# Side-chain changes in a nanobody against a CENP-V/GFA domain protein

The target was a CENP-V/GFA domain-containing protein from Halomonadaceae, and the sequence used may represent just one domain of it. The binder was a nanobody (VHH).

Target sequence: MKGECLCGEIKFEIEGELPNFYQCHCSLCRKATGSASNTATFVKADSFRWHSGQSKISTFQKPTGYRNDFCSVCGSLVPNQLRDTELVWVPAGLLNDETVSQISIHLHLSSSASWASESDGCVRLDGGPDSFESLNQVLQKPSR

Starting nanobody: EVQLVESGGGLVQAGGSLRLSCVASGISGPPVFVAWYRQPPGNERDWVATISFIGTEYADSVKGRFTVSRDNAKNTLYLQMNSLEPEDTATYYCWDDDKRIWGQGTLVTVSS

Predicted structure:
């Protein structure tokens, strides 16, 4: 299993079988991703290898200890080894190859964002919108 | 309504031990990311330790003496404090970093 950040500067590989994923809905994970959740897994350190770009990893850590490692070029969250463990945290979105692994657990659903559920009449497209204008029209709330 | 209630504070001699508890109520399931802070008399709150599902972290001043743990069935977090020193005298608070709420605090006094 190979993975890379958005710009491709940071590359890694995971040997062997990939575990299933968790999806965490807590406010920290939502702020870290800028999205509704963080989808990730843990792999054994001895099955994980960096291929390139480790020197471009930057770290942010809250005073309480919540940590983001990210690509200094593109901002993608990247893997990091958990302190005092033999586990590497891996964000699922960086993985390039197809896998049979699935989301097997949701964490902290009680902290989900109020906007994370779909609206009535939610539009579903297989591809992108026809234009920015058509997308923007769908995003507007009805006027009175 | 989410609440955090600390307990287990008291008077202890230097070298002694205490275990603090933080009970969470009004929340569905275990807290995400909980920290212990302490406020010495006349000072600001200082970070002490954090526990989350990914592990634990400690301030340098308490490493090797303090241990955080949790009992998810009871929605309770613990701070085990060993080898207490007079400098550990403070009101101890738990903080839920996800919900951004403080407990009311429990006083720990370490006498020489």
């Amino acid at each position: 299993m190979k993975g890379e950040c958005l710009c491709g500067e940071i590359k890694f590989e995971i040997e062997g079988e990939l575990p299933n994923f968790y999806q965490c809905h807590c406010s920290l994970c939502r702020k870290a991703t800028g999205s509704a959740s963080n989808t990730a897994t843990f792999v054994k350190a001895d099955s994980f290898r960096w291929h390139s770009g480790q020197s471009k990893i930057s770290t942010f850590q809250k005073p309480t200890g919540y940590r983001n490692d990210f690509c200094s070029v593109c901002g993608s969250l990247v893997p990091n080894q958990l302190r005092d463990t033999e586990l590497v945290w891996v964000p699922a979105g960086l993985l390039n190859d197809e896998t049979v692994s699935q989301i097997s657990i949701h964490l902290h659903l009680s902290s989900s964002a109020s906007w994370a559920s779909e609206s009535d009449g939610c539009v579903r497209l297989d591809g992108g919108p026809d234009s920015f204008e058509s997308l923007n029209q769908v995003l507007q709330k009805p006027s009175r | 309504e989410v609440q955090l209630v600390e307990s287990g504070g008291g008077l202890v001699q230097a070298g002694g031990s205490l275990r603090l508890s933080c009970v969470a109520s009004g929340i569905s399931g275990p807290p995400v990311f909980v920290a212990w802070y302490r406020q010495p008399p006349g000072n600001e709150r200082d970070w002490v330790a954090t526990i989350s599902f990914i592990g634990t972290e400690y301030a340098d001043s308490v490493k090797g003496r303090f241990t955080v743990s949790r009992d998810n069935a009871k929605n309770t977090l613990y701070l085990q404090m060993n080898s207490l020193e007079p400098e550990d005298t403070a009101t101890y608070y738990c903080w839920d970093d996800d919900k951004r709420i403080w407990g009311q605090g429990t006083l720990v006094t370490v006498s020489s």

The target site included a stretch around Cys26, Ser27 and Leu28, a strand and loop from Lys62 to Tyr66, and a segment from Leu107 to Ser111. Its Tyr22, Phe42, Leu82 and Arg83 lay by the nanobody's CDR2. Numbering is sequential along each chain and follows no antibody scheme.

All structures and outcomes here were predicted by computation, and none was checked by experiment. Each trial was made on the best design so far, called the reference, and compared with it.

## Trial 1: valine 32 to methionine

Changing valine 32 to methionine in CDR1 was predicted to be neutral. Val32 packed against the target's Cys26 and His108, and the longer methionine kept both while reaching target Cys24. Meanwhile, the backbone of binder Ser28 lost its hydrogen bond to target Ser110, possibly offsetting the added packing. The starting design remained the reference.

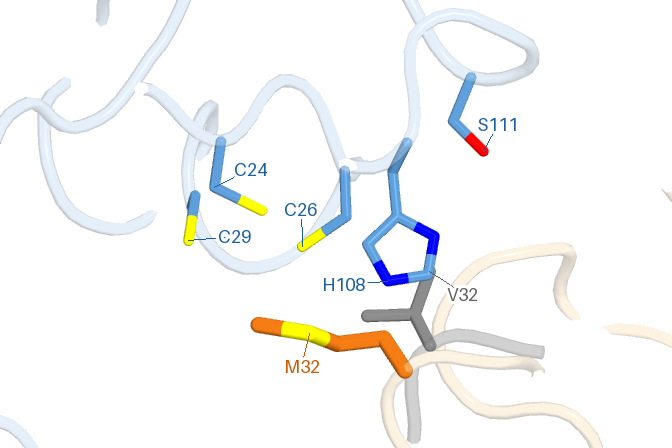
Valine 32 to methionine near target Cys24, Cys26 and His108, with the old side chain gray, the new one orange and target residues blue. The close-ups each come from a single predicted structure, whose polar contacts are dashed; the text follows the consensus of the predictions, so the two can differ.

## Trial 2: glutamate 57 to aspartate, aspartate 98 to asparagine

Glutamate 57 to aspartate and aspartate 98 to asparagine gave a poorer predicted binder, which was not kept. In CDR2, Glu57 had formed a salt bridge with target Arg83. In CDR3, Asp98 had packed on target Cys26 and hydrogen-bonded to target Ser27 and Ser111. The variant could not be placed reliably, so its contacts were unknown. Either the shorter reach at 57 or the lost charge at 98 could have mattered.

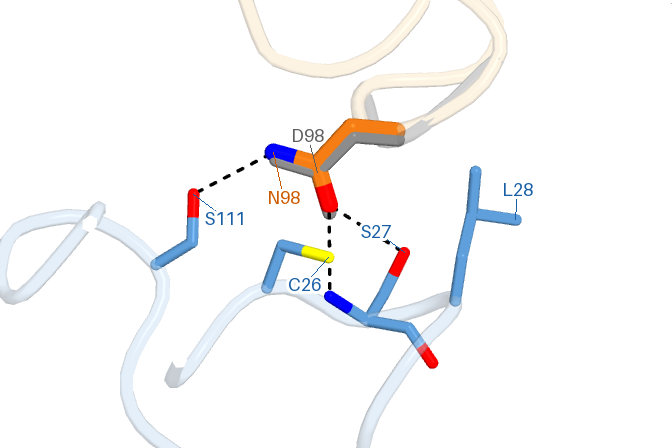
Aspartate 98 to asparagine beside target Cys26, Ser27, Leu28 and Ser111.

## Trial 3: valine 32 to glutamate, threonine 50 to glycine, aspartate 97 to threonine

With valine 32 to glutamate, threonine 50 to glycine and aspartate 97 to threonine, predicted affinity decreased sharply, and the reference stood. Thr50 in CDR2 and Asp97 in CDR3 had both packed against and hydrogen-bonded to target Thr64, and Asp97 also paired with target Lys62. The changes removed a hydroxyl and an acid there and put a charge at a packing position. No dependable structure emerged to separate their effects.

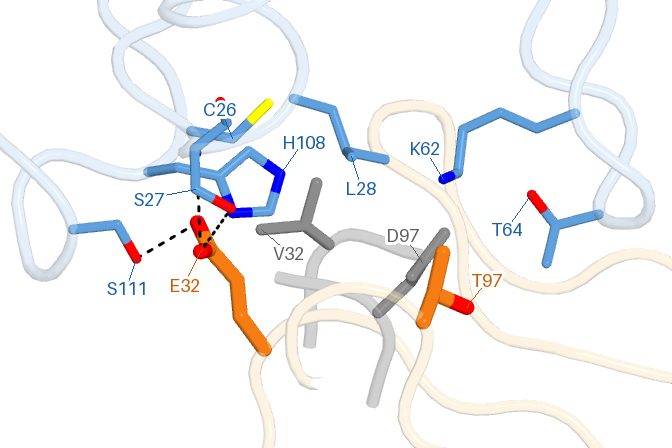
Aspartate 97 to threonine and valine 32 to glutamate, with target Cys26, Lys62, Thr64 and His108.

## Trial 4: phenylalanine 53 to tyrosine, aspartate 98 to threonine

Phenylalanine 53 to tyrosine plus aspartate 98 to threonine was computed to be highly unfavorable and was dropped. Phe53 in CDR2 had rested on the target's Tyr22 and Leu107. Tyrosine added a hydroxyl at this hydrophobic contact, while threonine removed the carboxylate by the target serines. Both were plausible costs, but the binding geometry was uncertain.

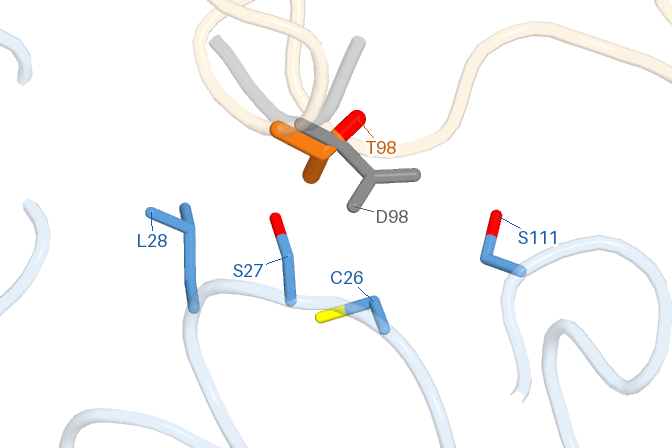
Aspartate 98 to threonine near target Cys26, Ser27 and Ser111.

## Trial 5: glutamate 57 to alanine, aspartate 97 to leucine, aspartate 98 to valine

Glutamate 57 to alanine, aspartate 97 to leucine and aspartate 98 to valine made a much poorer predicted binder, leaving the reference in place. The acids had engaged target Arg83, Lys62 and the serines, respectively. No trustworthy complex was obtained, but nonpolar side chains could not have reproduced their salt bridges or side-chain hydrogen bonds.

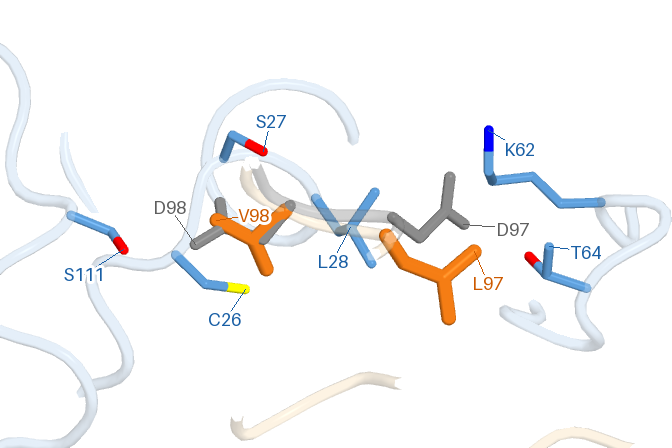
Aspartate 98 to valine and aspartate 97 to leucine, overlaid on the reference pose with target Ser27, Lys62, Thr64 and Ser111.

## Trial 6: phenylalanine 53 to tryptophan, glutamate 57 to leucine, aspartate 98 to serine

Phenylalanine 53 to tryptophan, glutamate 57 to leucine and aspartate 98 to serine were together predicted to be deleterious, and were not retained. They enlarged the ring by target Tyr22 and Leu107, removed the partner charge of target Arg83, and left a short, neutral group by target Ser27. The variant's placement was unresolved, and no single change could be blamed.

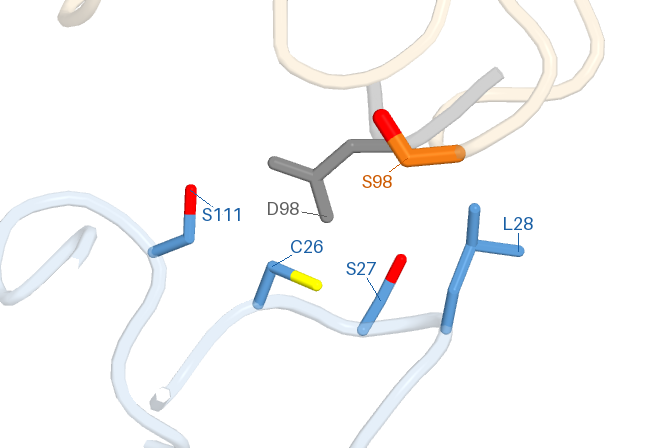
Aspartate 98 to serine alongside target Cys26, Ser27 and Ser111.

## Trial 7: serine 28 to valine, phenylalanine 33 to histidine, aspartate 98 to tyrosine

Predicted affinity decreased greatly after serine 28 to valine, phenylalanine 33 to histidine and aspartate 98 to tyrosine, so none was carried forward. Binder Ser28 had bonded to target Ser110 through its backbone, which valine could in principle also do. Phe33 in CDR1 had packed against target Leu28 and Tyr66. The more polar histidine or the bulky ring at 98 may have fitted poorly, though no reliable structure showed this.

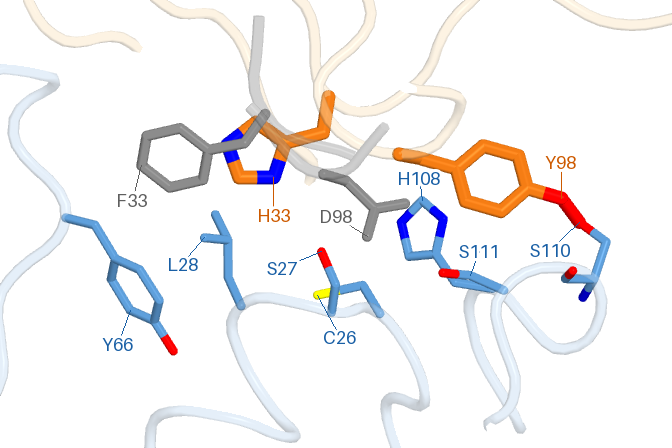
Aspartate 98 to tyrosine and phenylalanine 33 to histidine among target Ser27, Leu28, Tyr66 and Ser111.

## Trial 8: valine 32 to glutamine

Valine 32 to glutamine left predicted affinity about the same, and the reference was unchanged. Glutamine still packed on target His108 but lost valine's contact with target Cys26. Alongside the methionine result, this suggested that the position tolerated longer neutral side chains without gaining from them.

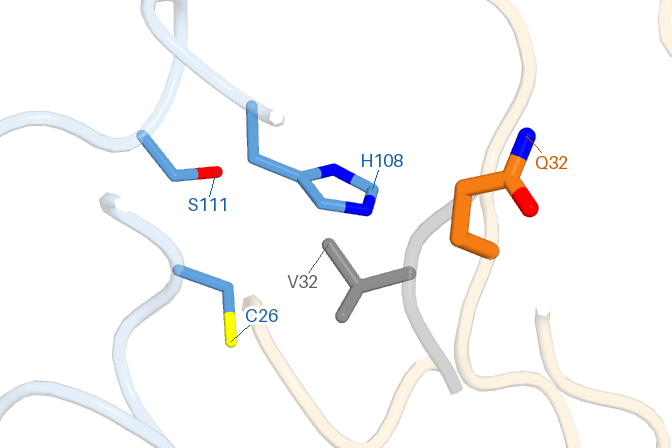
Valine 32 to glutamine with target Cys26, His108 and Ser111.

## Trial 9: threonine 50 to glutamine

Threonine 50 to glutamine was computed to be unfavorable and was set aside. Thr50 had packed on target Thr64 and hydrogen-bonded to its backbone. Glutamine can also donate a hydrogen bond, but its polar group sits farther out. The variant had no clear binding pose, so a mismatch in reach remained an inference.

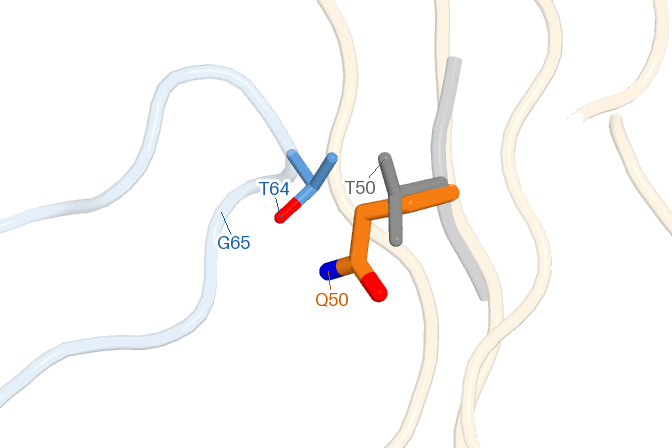
Threonine 50 to glutamine next to target Thr64 and Gly65.

## Trial 10: aspartate 97 to asparagine, aspartate 98 to threonine

Aspartate 97 to asparagine with aspartate 98 to threonine was predicted to be strongly deleterious and was discarded. Both replacements could still form hydrogen bonds, but neither was charged, and asparagine could not make a salt bridge with target Lys62. Although the complex was poorly defined, the result suggested that polarity alone was insufficient for this CDR3 pair.

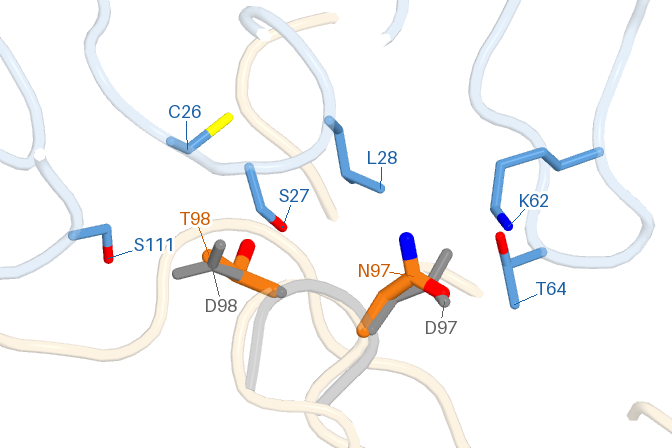
Aspartate 97 to asparagine and aspartate 98 to threonine, superposed on the reference pose with target Ser27, Lys62, Thr64 and Ser111.

## Trial 11: serine 28 to lysine, phenylalanine 33 to isoleucine, aspartate 98 to glutamate

Serine 28 to lysine, phenylalanine 33 to isoleucine and aspartate 98 to glutamate produced a better predicted binder, which became the reference. Lys28 packed on target Ser110 in place of the backbone hydrogen bond, and Ile33 preserved the packing on target Leu28 and Tyr66. Glu98 kept the contact with target Cys26 and side-chain hydrogen bonds to target Ser27 and Ser111. It lost the bond from its own backbone but added packing on target Ser27 and Leu28.

Elsewhere, binder Asp97 lost contact with target Leu28, and binder Lys99 lost its hydrogen bond to target Ser111. A longer acid may have suited position 98, but the gain belonged to the changes as a group.

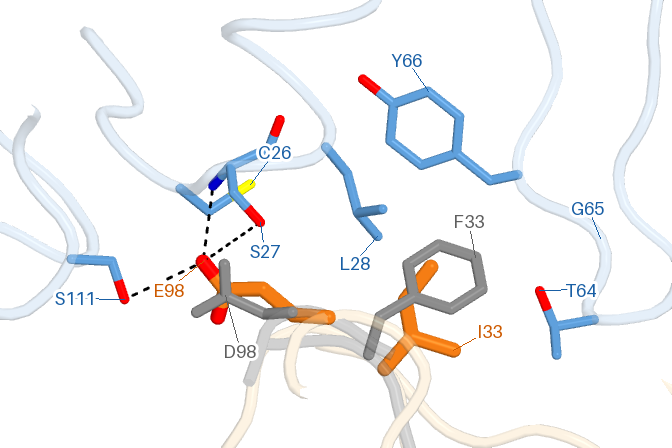
Aspartate 98 to glutamate and phenylalanine 33 to isoleucine, with target Cys26, Ser27, Leu28, Tyr66 and Ser111.

## Trial 12: glutamate 98 to arginine

Glutamate 98 to arginine caused a large decrease in predicted affinity, and Glu98 stayed. Its carboxylate could accept hydrogen bonds from the backbone and hydroxyl of target Ser27 and from target Ser111. Arginine is larger, positive and a donor. No credible pose was found, but this isolated change supported a preference for an acid here.

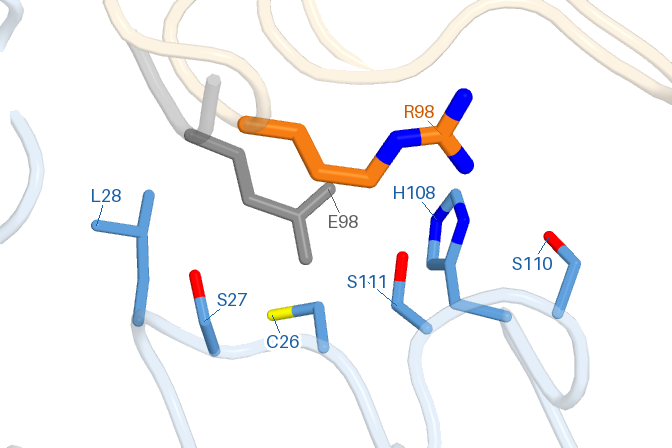
Glutamate 98 to arginine, laid over the reference pose near target Cys26, Ser27 and Ser111.

## Trial 13: valine 34 to methionine, glutamate 57 to leucine

Valine 34 to methionine and glutamate 57 to leucine were jointly predicted to be beneficial, giving a new reference. Position 34 in CDR1 had no persistent target contact before or after. In the preceding reference, Glu57 only grazed target Gln61, Thr64, Gly65 and Arg83, whereas Leu57 packed against Arg83. An arginine's hydrocarbon stem offers a nonpolar surface, which may have suited leucine. An indirect effect of Met34 was also possible, and Leu57 had appeared in the poorer combination of trial 6.

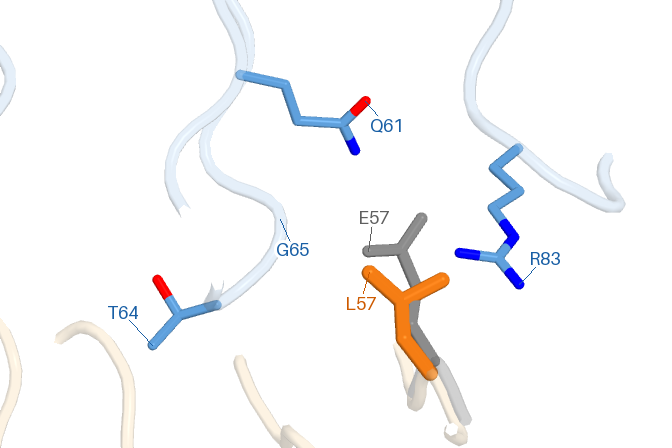
Glutamate 57 to leucine beside target Gln61, Thr64, Gly65 and Arg83.

## Trial 14: valine 32 to alanine

Predicted affinity increased with valine 32 to alanine, and this variant became the reference. Alanine still packed on target Cys26 and His108. Binder Phe53 regained packing on target Tyr22 and binder Asp97 on target Leu28, while Glu98 lost its packing on target Ser27. The smaller side chain may have let the nanobody settle differently. Methionine and glutamine had been neutral in the starting design, so larger residues were not simply excluded.

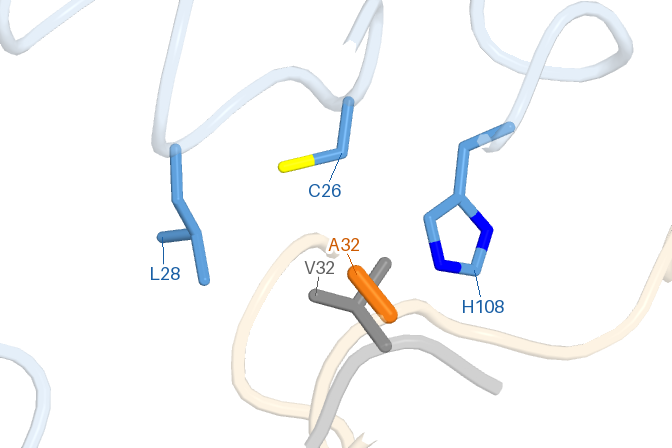
Valine 32 to alanine with target Cys26, Leu28 and His108.

## Trial 15: glycine 29 to serine, proline 31 to methionine

Glycine 29 to serine and proline 31 to methionine, both in CDR1, were computed to be very unfavorable and were not kept. Ser29 hydrogen-bonded to target Ser110, which glycine had only brushed, and position 31 stayed marginal to target His108. Binder Leu57 gained packing on target Gly65, while Asp97 lost packing on target Lys62. These contacts did not explain so large a drop. Glycine and proline have unusual backbone preferences and may have helped shape the loop.

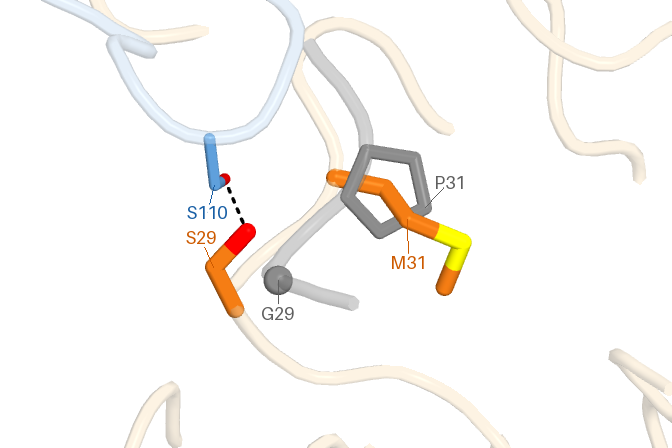
Glycine 29 to serine and proline 31 to methionine, with target Ser110.

## Trial 16: aspartate 97 to tyrosine

Aspartate 97 to tyrosine yielded a far poorer predicted binder, and Asp97 was retained. It had packed among target Leu28, Lys62 and Thr64, with a salt bridge to the lysine and a hydrogen bond to the threonine. The variant could not be positioned with confidence, but a large neutral ring probably lost the charge pairing and may have crowded the site.

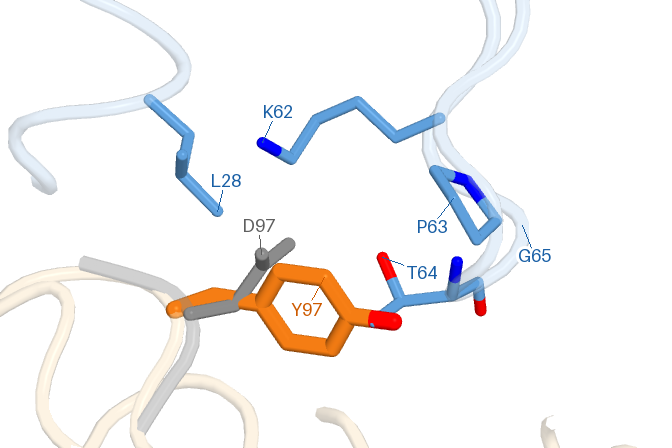
Aspartate 97 to tyrosine, placed on the reference pose with target Leu28, Lys62 and Thr64.

## The final design

The best design came from trial 14 and was a far better predicted binder than the start, with moderate confidence in its modelled interface. It carried Lys28, Ala32, Ile33, Met34, Leu57 and Glu98.

Final nanobody: EVQLVESGGGLVQAGGSLRLSCVASGIKGPPAIMAWYRQPPGNERDWVATISFIGTLYADSVKGRFTVSRDNAKNTLYLQMNSLEPEDTATYYCWDDEKRIWGQGTLVTVSS

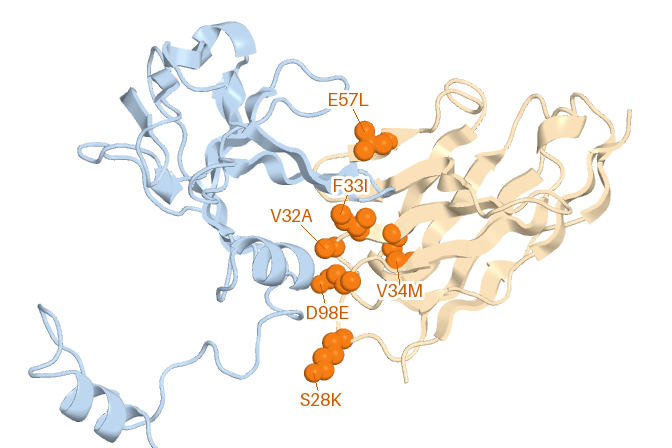
The final complex, with the target pale blue, the binder pale orange and side chains that differ from the start as orange spheres.

## What this target wants from a binder

The predictions favored two acids in CDR3: aspartate at 97 for target Lys62 and Thr64, and an acid at 98, finally glutamate, for target Ser27 and Ser111. They also favored a short hydrogen-bonding threonine at 50, which met target Thr64 alongside the untested framework residues Tyr37 and Trp47.

Around these, the favored design used nonpolar packing. Ala32 met target Cys26 and His108, Ile33 met target Leu28 and Tyr66, and Leu57 met target Arg83. Phe53 lay on target Tyr22, Phe42 and Leu107, with binder Ile54 also on Phe42. Of these, only alanine's benefit was isolated.

The predictions argued against removing either CDR3 acid, putting glutamine at 50, or replacing Gly29 and Pro31 together, even when that added a hydrogen bond.